The binder covers a largely helical surface of a TusA family sulfurtransferase from Piscirickettsiaceae, where a loop and neighbouring helices form a nonpolar patch edged by charged and polar side chains. Structures and outcomes alike are computed: each binding change reflects how a structure prediction model rates the variant's interface.

Target sequence: MPSIKEHNPKEIIDATGLKCPMPVIKLQQAVRKLAEGEIVSIIFTDPGAEKDIKMWSKINRHHVIESLEEQTQALTSYQIFIKVKSTS

Starting binder: SLAEMIEDMVRRLEAAPKEDIQELIEEIGPPFFKELEKQAGKMSEEDLERHFRAFLRIADEFLDRANN

The two are predicted to dock like this:
Amino acid sequence: MPSIKEHNPKEIIDATGLKCPMPVIKLQQAVRKLAEGEIVSIIFTDPGAEKDIKMWSKINRHHVIESLEEQTQALTSYQIFIKVKSTS
Amino acid sequence: SLAEMIEDMVRRLEAAPKEDIQELIEEIGPPFFKELEKQAGKMSEEDLERHFRAFLRIADEFLDRANN
Repeated sequence: MPSIKEHNPKEIIDATGLKCPMPVIKLQQAVRKLAEGEIVSIIFTDPGAEKDIKMWSKINRHHVIESLEEQTQALTSYQIFIKVKSTS
Repeated sequence: SLAEMIEDMVRRLEAAPKEDIQELIEEIGPPFFKELEKQAGKMSEEDLERHFRAFLRIADEFLDRANN
């Protein structure tokens, strides 16, 4: 499997265990401190958060690079890699 | 409407005790995002973005108050 370090994100946000909309809020907070072109990753467990994060990315013109899903026992975790506000 | 949902969100969050803020946001969020998806393509992208950003700004502000 691709490693969690794929794409070399500047920050990896742990939003596991958080319910919507908390994962996208944490992502927004973190991205305010990042420069255009930097990569952030967020890990979460609420399946509803994937839609929120992708919508947030579209609206703010960030680029979703990759979405990963890992199933372990009774817990599914998700990871999304986002490039901040790419102009091209 | 999205605007009415945001106004209601503010009223409910202003009235709620600090310890209830996160749970209330978790209650309000899913219906709001569902309405955003429904309005995608029916509303200007600018208006959609404005409402989405307003929701997140308000949620962030109240969570910050509750945690400080």

The binder meets this surface with its second and third helices. Each round mutates one binder residue in the best design so far and is compared with that design.

## Round 1: Gln39 to Glu

Gln39, in helix 2, has no steady contact with the target. With Glu there, predicted binding stays about the same. Glu39 makes no steady contact either, which probably explains why the charge matters little. Gln stays.

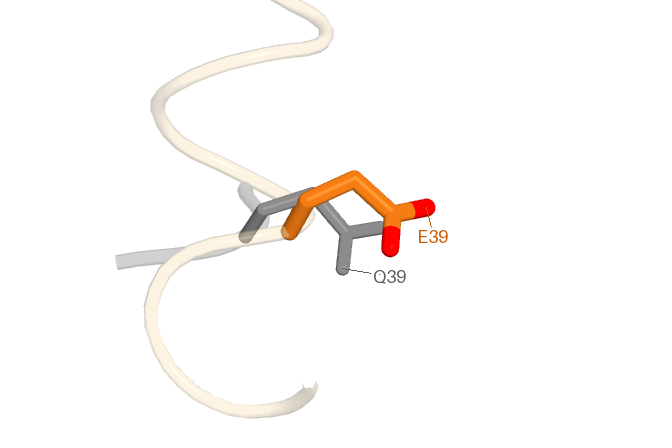
Gln39 to Glu, with the old side chain gray and the new one orange; target residues, blue in close-ups, are too distant to appear here. Throughout, dashed lines are the polar contacts of just the one model drawn; the text follows the consensus of the predictions, so the two can differ.

## Round 2: Asp60 to Gly

Asp60, in helix 3, hydrogen-bonds to the target's Gln29 and forms a salt bridge with its Arg32. The model suggests that Gly leaves affinity far lower. No reliable bound structure emerges, but Gly cannot supply those side-chain interactions and may also loosen the helix. Asp stays.

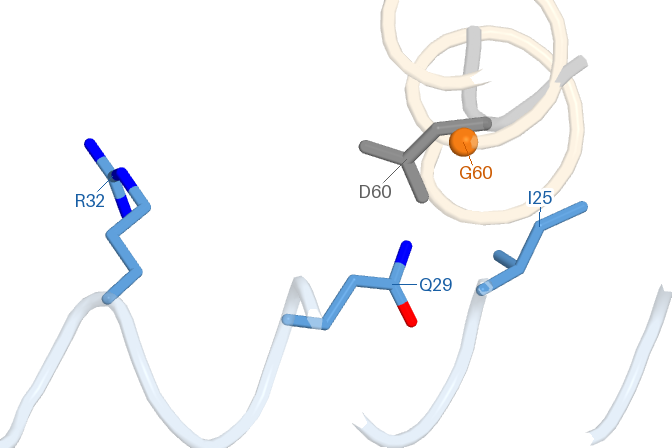
Asp60 to Gly, with target Ile25, Gln29 and Arg32.

## Round 3: Arg53 to Glu

Arg53, in helix 3, hydrogen-bonds to the target's Asn60 and Ile59 backbone. In silico, the Glu variant is roughly on par with the best design so far. Glu53 merely rests against Ile59, so those hydrogen bonds appear dispensable. The mutation is not kept.

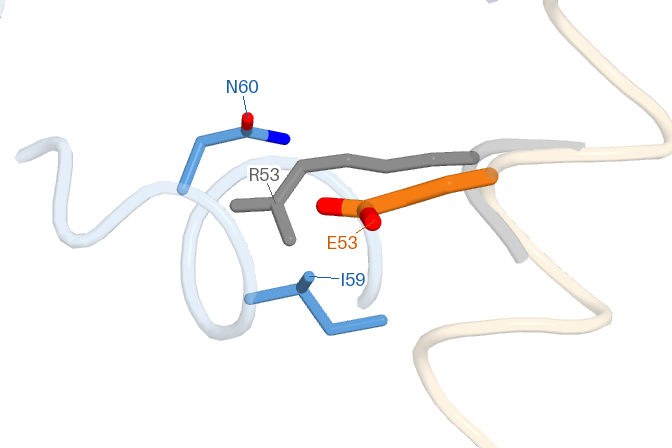
Arg53 to Glu, with target Ile59 and Asn60.

## Round 4: Glu37 to Thr

Glu37, in helix 2, forms a salt bridge with the target's Lys51 and lies against its Met55. With Thr, the binder is predicted to hold on far more loosely. The model cannot place it confidently; short, branched Thr may fail to reach these residues, and it suits helices poorly. It is dropped.

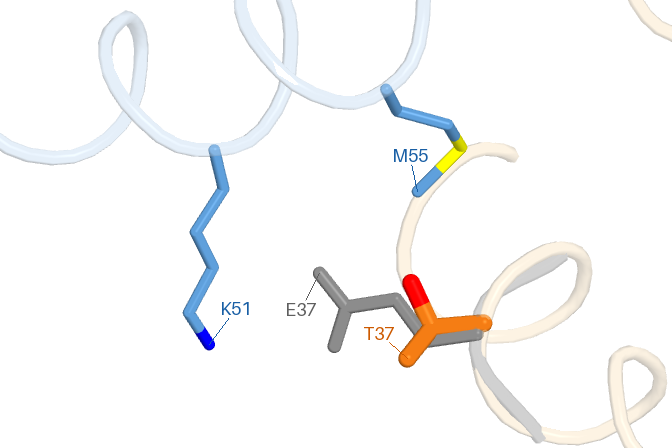
Glu37 to Thr, laid onto the earlier pose, with target Lys51 and Met55.

## Round 5: Glu37 to His

His now replaces the same Glu beside the target's Lys51 and Met55. The predicted effect is a tighter hold. His37 gives up the salt bridge but lies against both residues and hydrogen-bonds to the target's Asp52, so a ring offering both packing and a hydrogen bond seems to suit this spot. The binder's Pro30 and Phe33 also gain contact with target Cys20, while its Leu56 shifts from target Trp56 to Val24. His37 is carried forward.

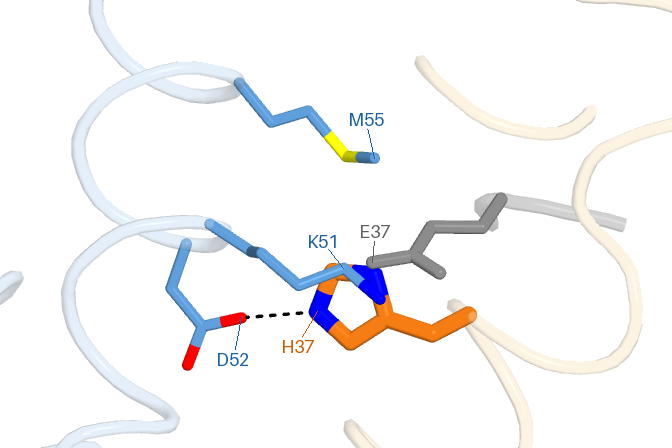
Glu37 to His, with target Lys51, Asp52 and Met55.

## Round 6: Phe55 to Tyr

Phe55, in helix 3, rests on Pro21 in the target's loop. In the model, Tyr seems to hurt. It still meets Pro21, but the binder's Pro30 loses target Cys20. The added hydroxyl may sit poorly in this nonpolar spot. Phe stays.

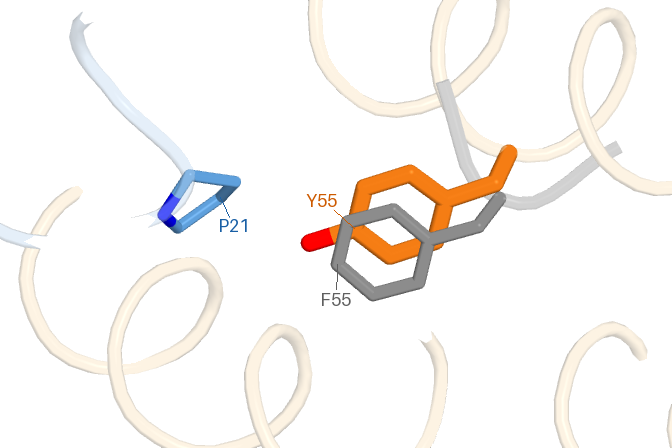
Phe55 to Tyr, with target Pro21.

## Round 7: Glu45 to Leu

Glu45, in helix 3, forms a salt bridge with the target's Lys58 in the best design so far. With Leu, binding is expected to weaken sharply. There is no dependable complex to inspect, though losing the charge pair is a plausible cause. Glu stays.

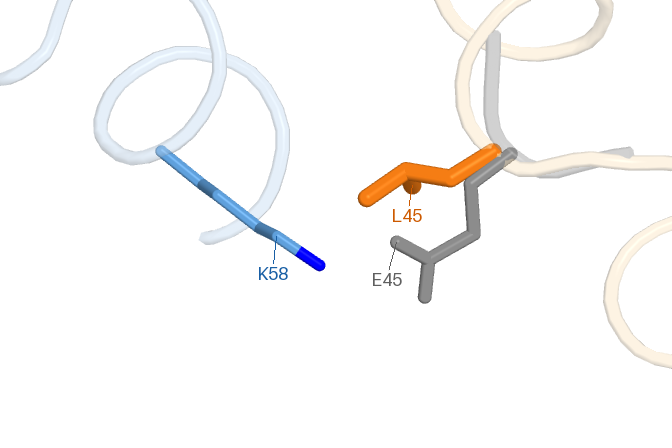
Glu45 to Leu, laid onto the earlier pose, with target Lys58.

## Round 8: Leu36 to Tyr

Leu36, in helix 2, sits against the target's Met55. The model suggests that Tyr lowers affinity. Tyr36 keeps that contact and helix 3 gains others, including a salt bridge from Asp64 to target Arg32, but the binder's Phe33 loses target Cys20. The bulkier ring may shift the binder unfavorably. Leu stays.

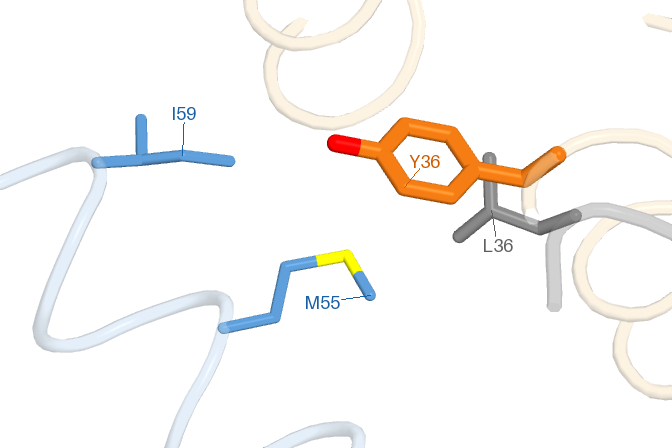
Leu36 to Tyr, with target Met55 and Ile59.

## Round 9: Leu56 to Tyr

Leu56, in helix 3, touches the target's Val24. The Tyr variant's computed affinity is about level with the best design so far. Tyr56 spreads across target Pro21, Val24, Ile25 and Trp56, with a backbone hydrogen bond to Gln28. However, the binder's Phe33 loses Pro21 and its Asp60 loses the hydrogen bond to Gln29, so gains and losses may cancel. Leu stays.

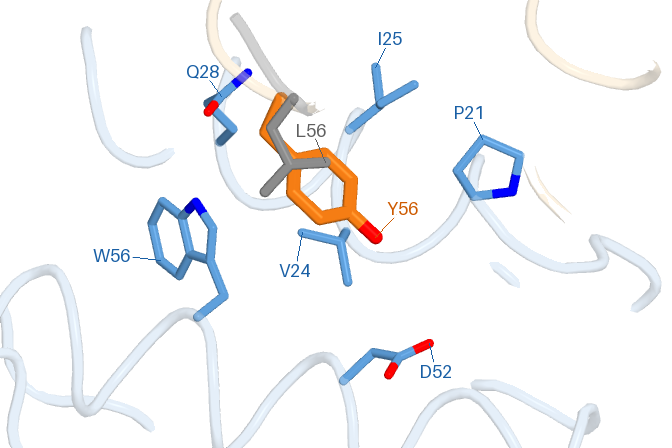
Leu56 to Tyr, with target Pro21, Val24, Ile25, Gln28, Asp52 and Trp56.

## Round 10: His37 to Gln

His37 lies against the target's Lys51 and Met55 and hydrogen-bonds to its Asp52. With Gln, the modelled grip is looser. Gln37 only grazes Lys51, and the binder's Pro30 loses target Cys20. Being able to hydrogen-bond is apparently not enough; the ring's shape probably matters too. His stays.

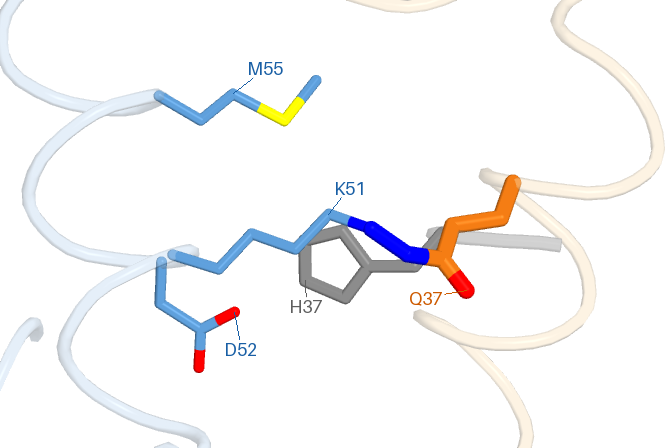
His37 to Gln, with target Lys51, Asp52 and Met55.

## Round 11: Leu36 to Lys

Lys replaces the Leu that covers the target's Met55. The predicted hold is looser. Lys36 leaves Met55 for a salt bridge with target Asp52, while the binder's His37 loses its hydrogen bond to that residue. The new charge pair seems to come at the expense of better interactions. Leu stays.

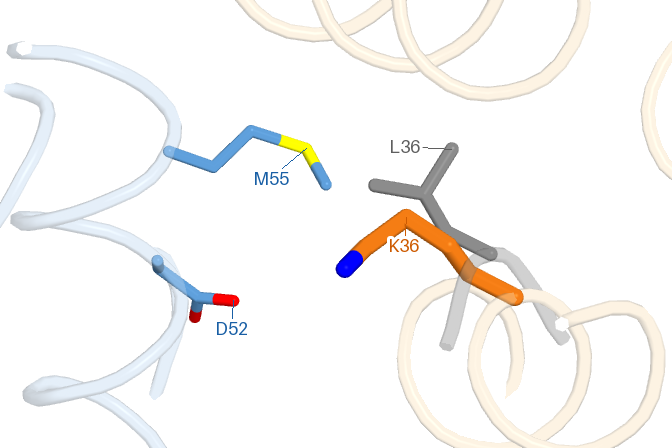
Leu36 to Lys, with target Asp52 and Met55.

## Round 12: Ile25 to Tyr

The binder's Ile25, in helix 2, contacts the target's Pro21. Tyr appears to hurt predicted binding. It still touches Pro21, and the binder's Ala59 gains contact with the target's Ile25, so the contacts do not explain the decline. Ile stays.

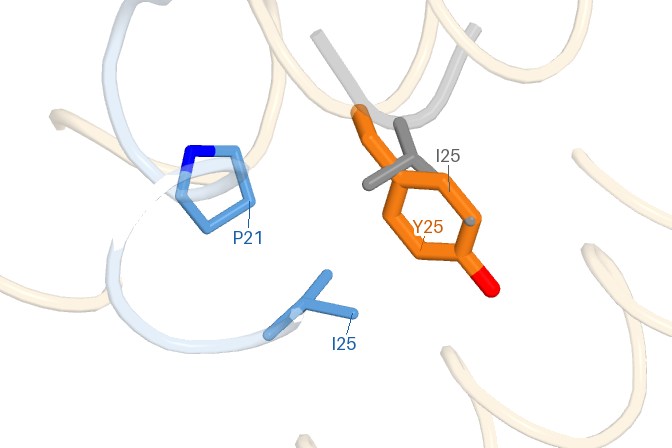
Binder Ile25 to Tyr, with target Pro21 and Ile25.

## Round 13: Leu56 to Trp

Trp replaces the Leu beside the target's Val24. Binding should weaken greatly, according to the model. No trustworthy arrangement is found. Since Tyr is tolerated, Trp's wider double ring may exceed the available room. Leu stays.

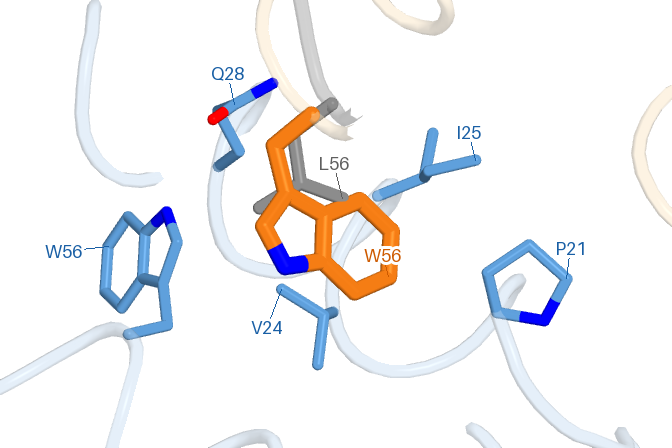
Leu56 to Trp, with target Pro21, Val24, Ile25, Gln28 and Trp56.

## Round 14: Pro30 to Val

Pro30, in helix 2, nestles against the target's Cys20. The model suggests that Val reduces affinity. Val30 only brushes Cys20 and Pro21, and the binder's Ile25 and Phe33 lose contacts with that loop. Proline often bends a helix, and here it may shape helix 2 to fit the loop. Pro stays.

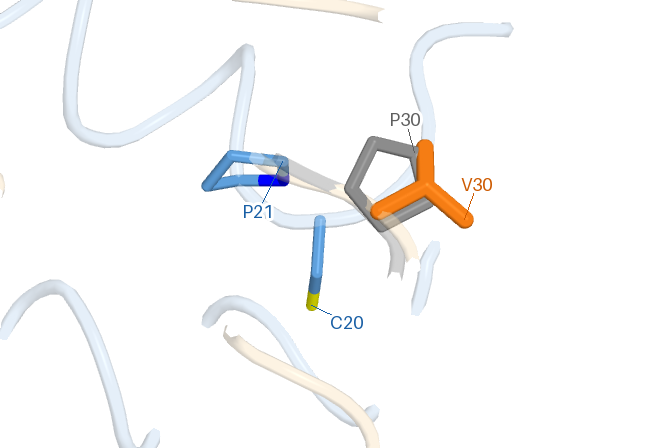
Pro30 to Val, with the old binder laid onto the new pose, beside target Cys20 and Pro21.

## Round 15: Asp60 to Glu

Asp60 hydrogen-bonds to the target's Gln29 and pairs with its Arg32. In silico, the Glu variant improves on the best design so far. Glu60 keeps both interactions, packs against Gln29 and adds a hydrogen bond to target Gln28; the binder's Arg53 also regains its bond to target Asn60. The extra methylene probably gives the same charge a better reach. Glu60 is carried forward.

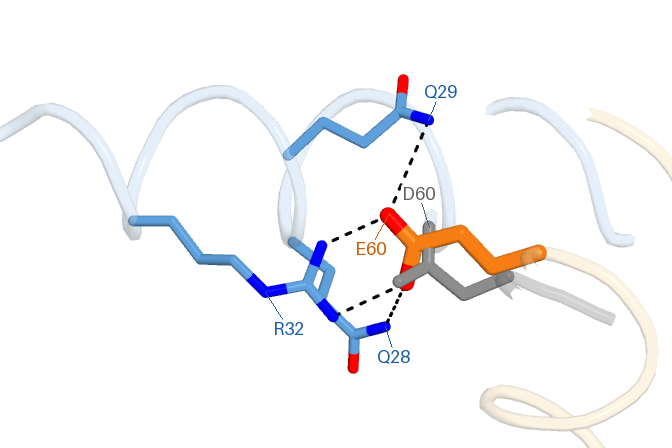
Asp60 to Glu, with target Gln28, Gln29 and Arg32.

## Round 16: Leu56 to Val

Leu56 now touches the target's Val24 and Gln28. With Val, the binder is predicted to hold on more loosely. Val56 reaches only Val24, suggesting that it underfills the space. Leu stays.

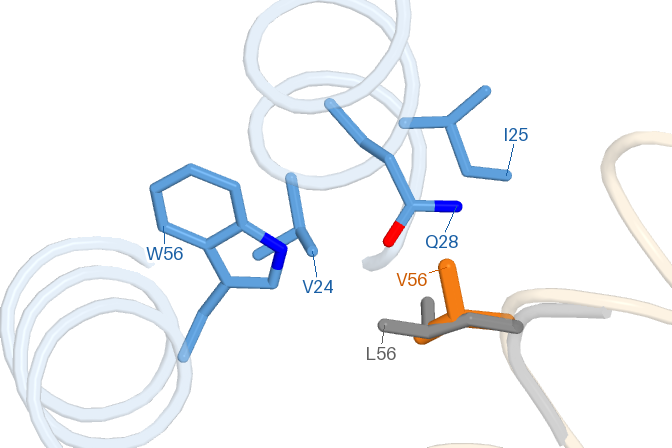
Leu56 to Val, with target Val24, Ile25, Gln28 and Trp56.

## What the target wants

The best design overall carries Glu37 to His and Asp60 to Glu. Its interface is modelled confidently, and its predicted binding is far better than the starting binder's.

Final binder: SLAEMIEDMVRRLEAAPKEDIQELIEEIGPPFFKELHKQAGKMSEEDLERHFRAFLRIAEEFLDRANN

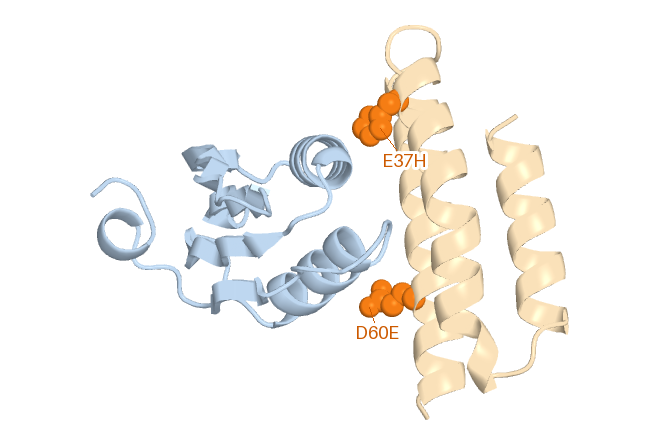
The final complex, with the target pale blue, the binder pale orange and the mutated side chains as orange spheres.

The predictions favor a closely fitted nonpolar center. The binder's Ile25, Pro30, Phe33 and Phe55 cover the loop at target Cys20 and Pro21, and its Leu36 and Phe52 cover target Met55. Phe33 and Phe52 are never mutated, so their importance is inferred from contacts alone. Binder position 56 suits Leu and tolerates Tyr.

Around that center, the predictions favor polar side chains with the right reach: His37 facing target Lys51, Asp52 and Met55, Glu45 facing Lys58, and Glu60 facing Gln28, Gln29 and Arg32. Binder positions 39 and 53 accept Glu with little change.

The predictions argue against removing the acid at binder position 45 or 60, replacing Pro30 with Val, and placing Thr or Gln at 37, Lys at 36, Tyr at 25, 36 or 55, or Val or Trp at 56. A new contact seems to be worth little when it displaces those around it.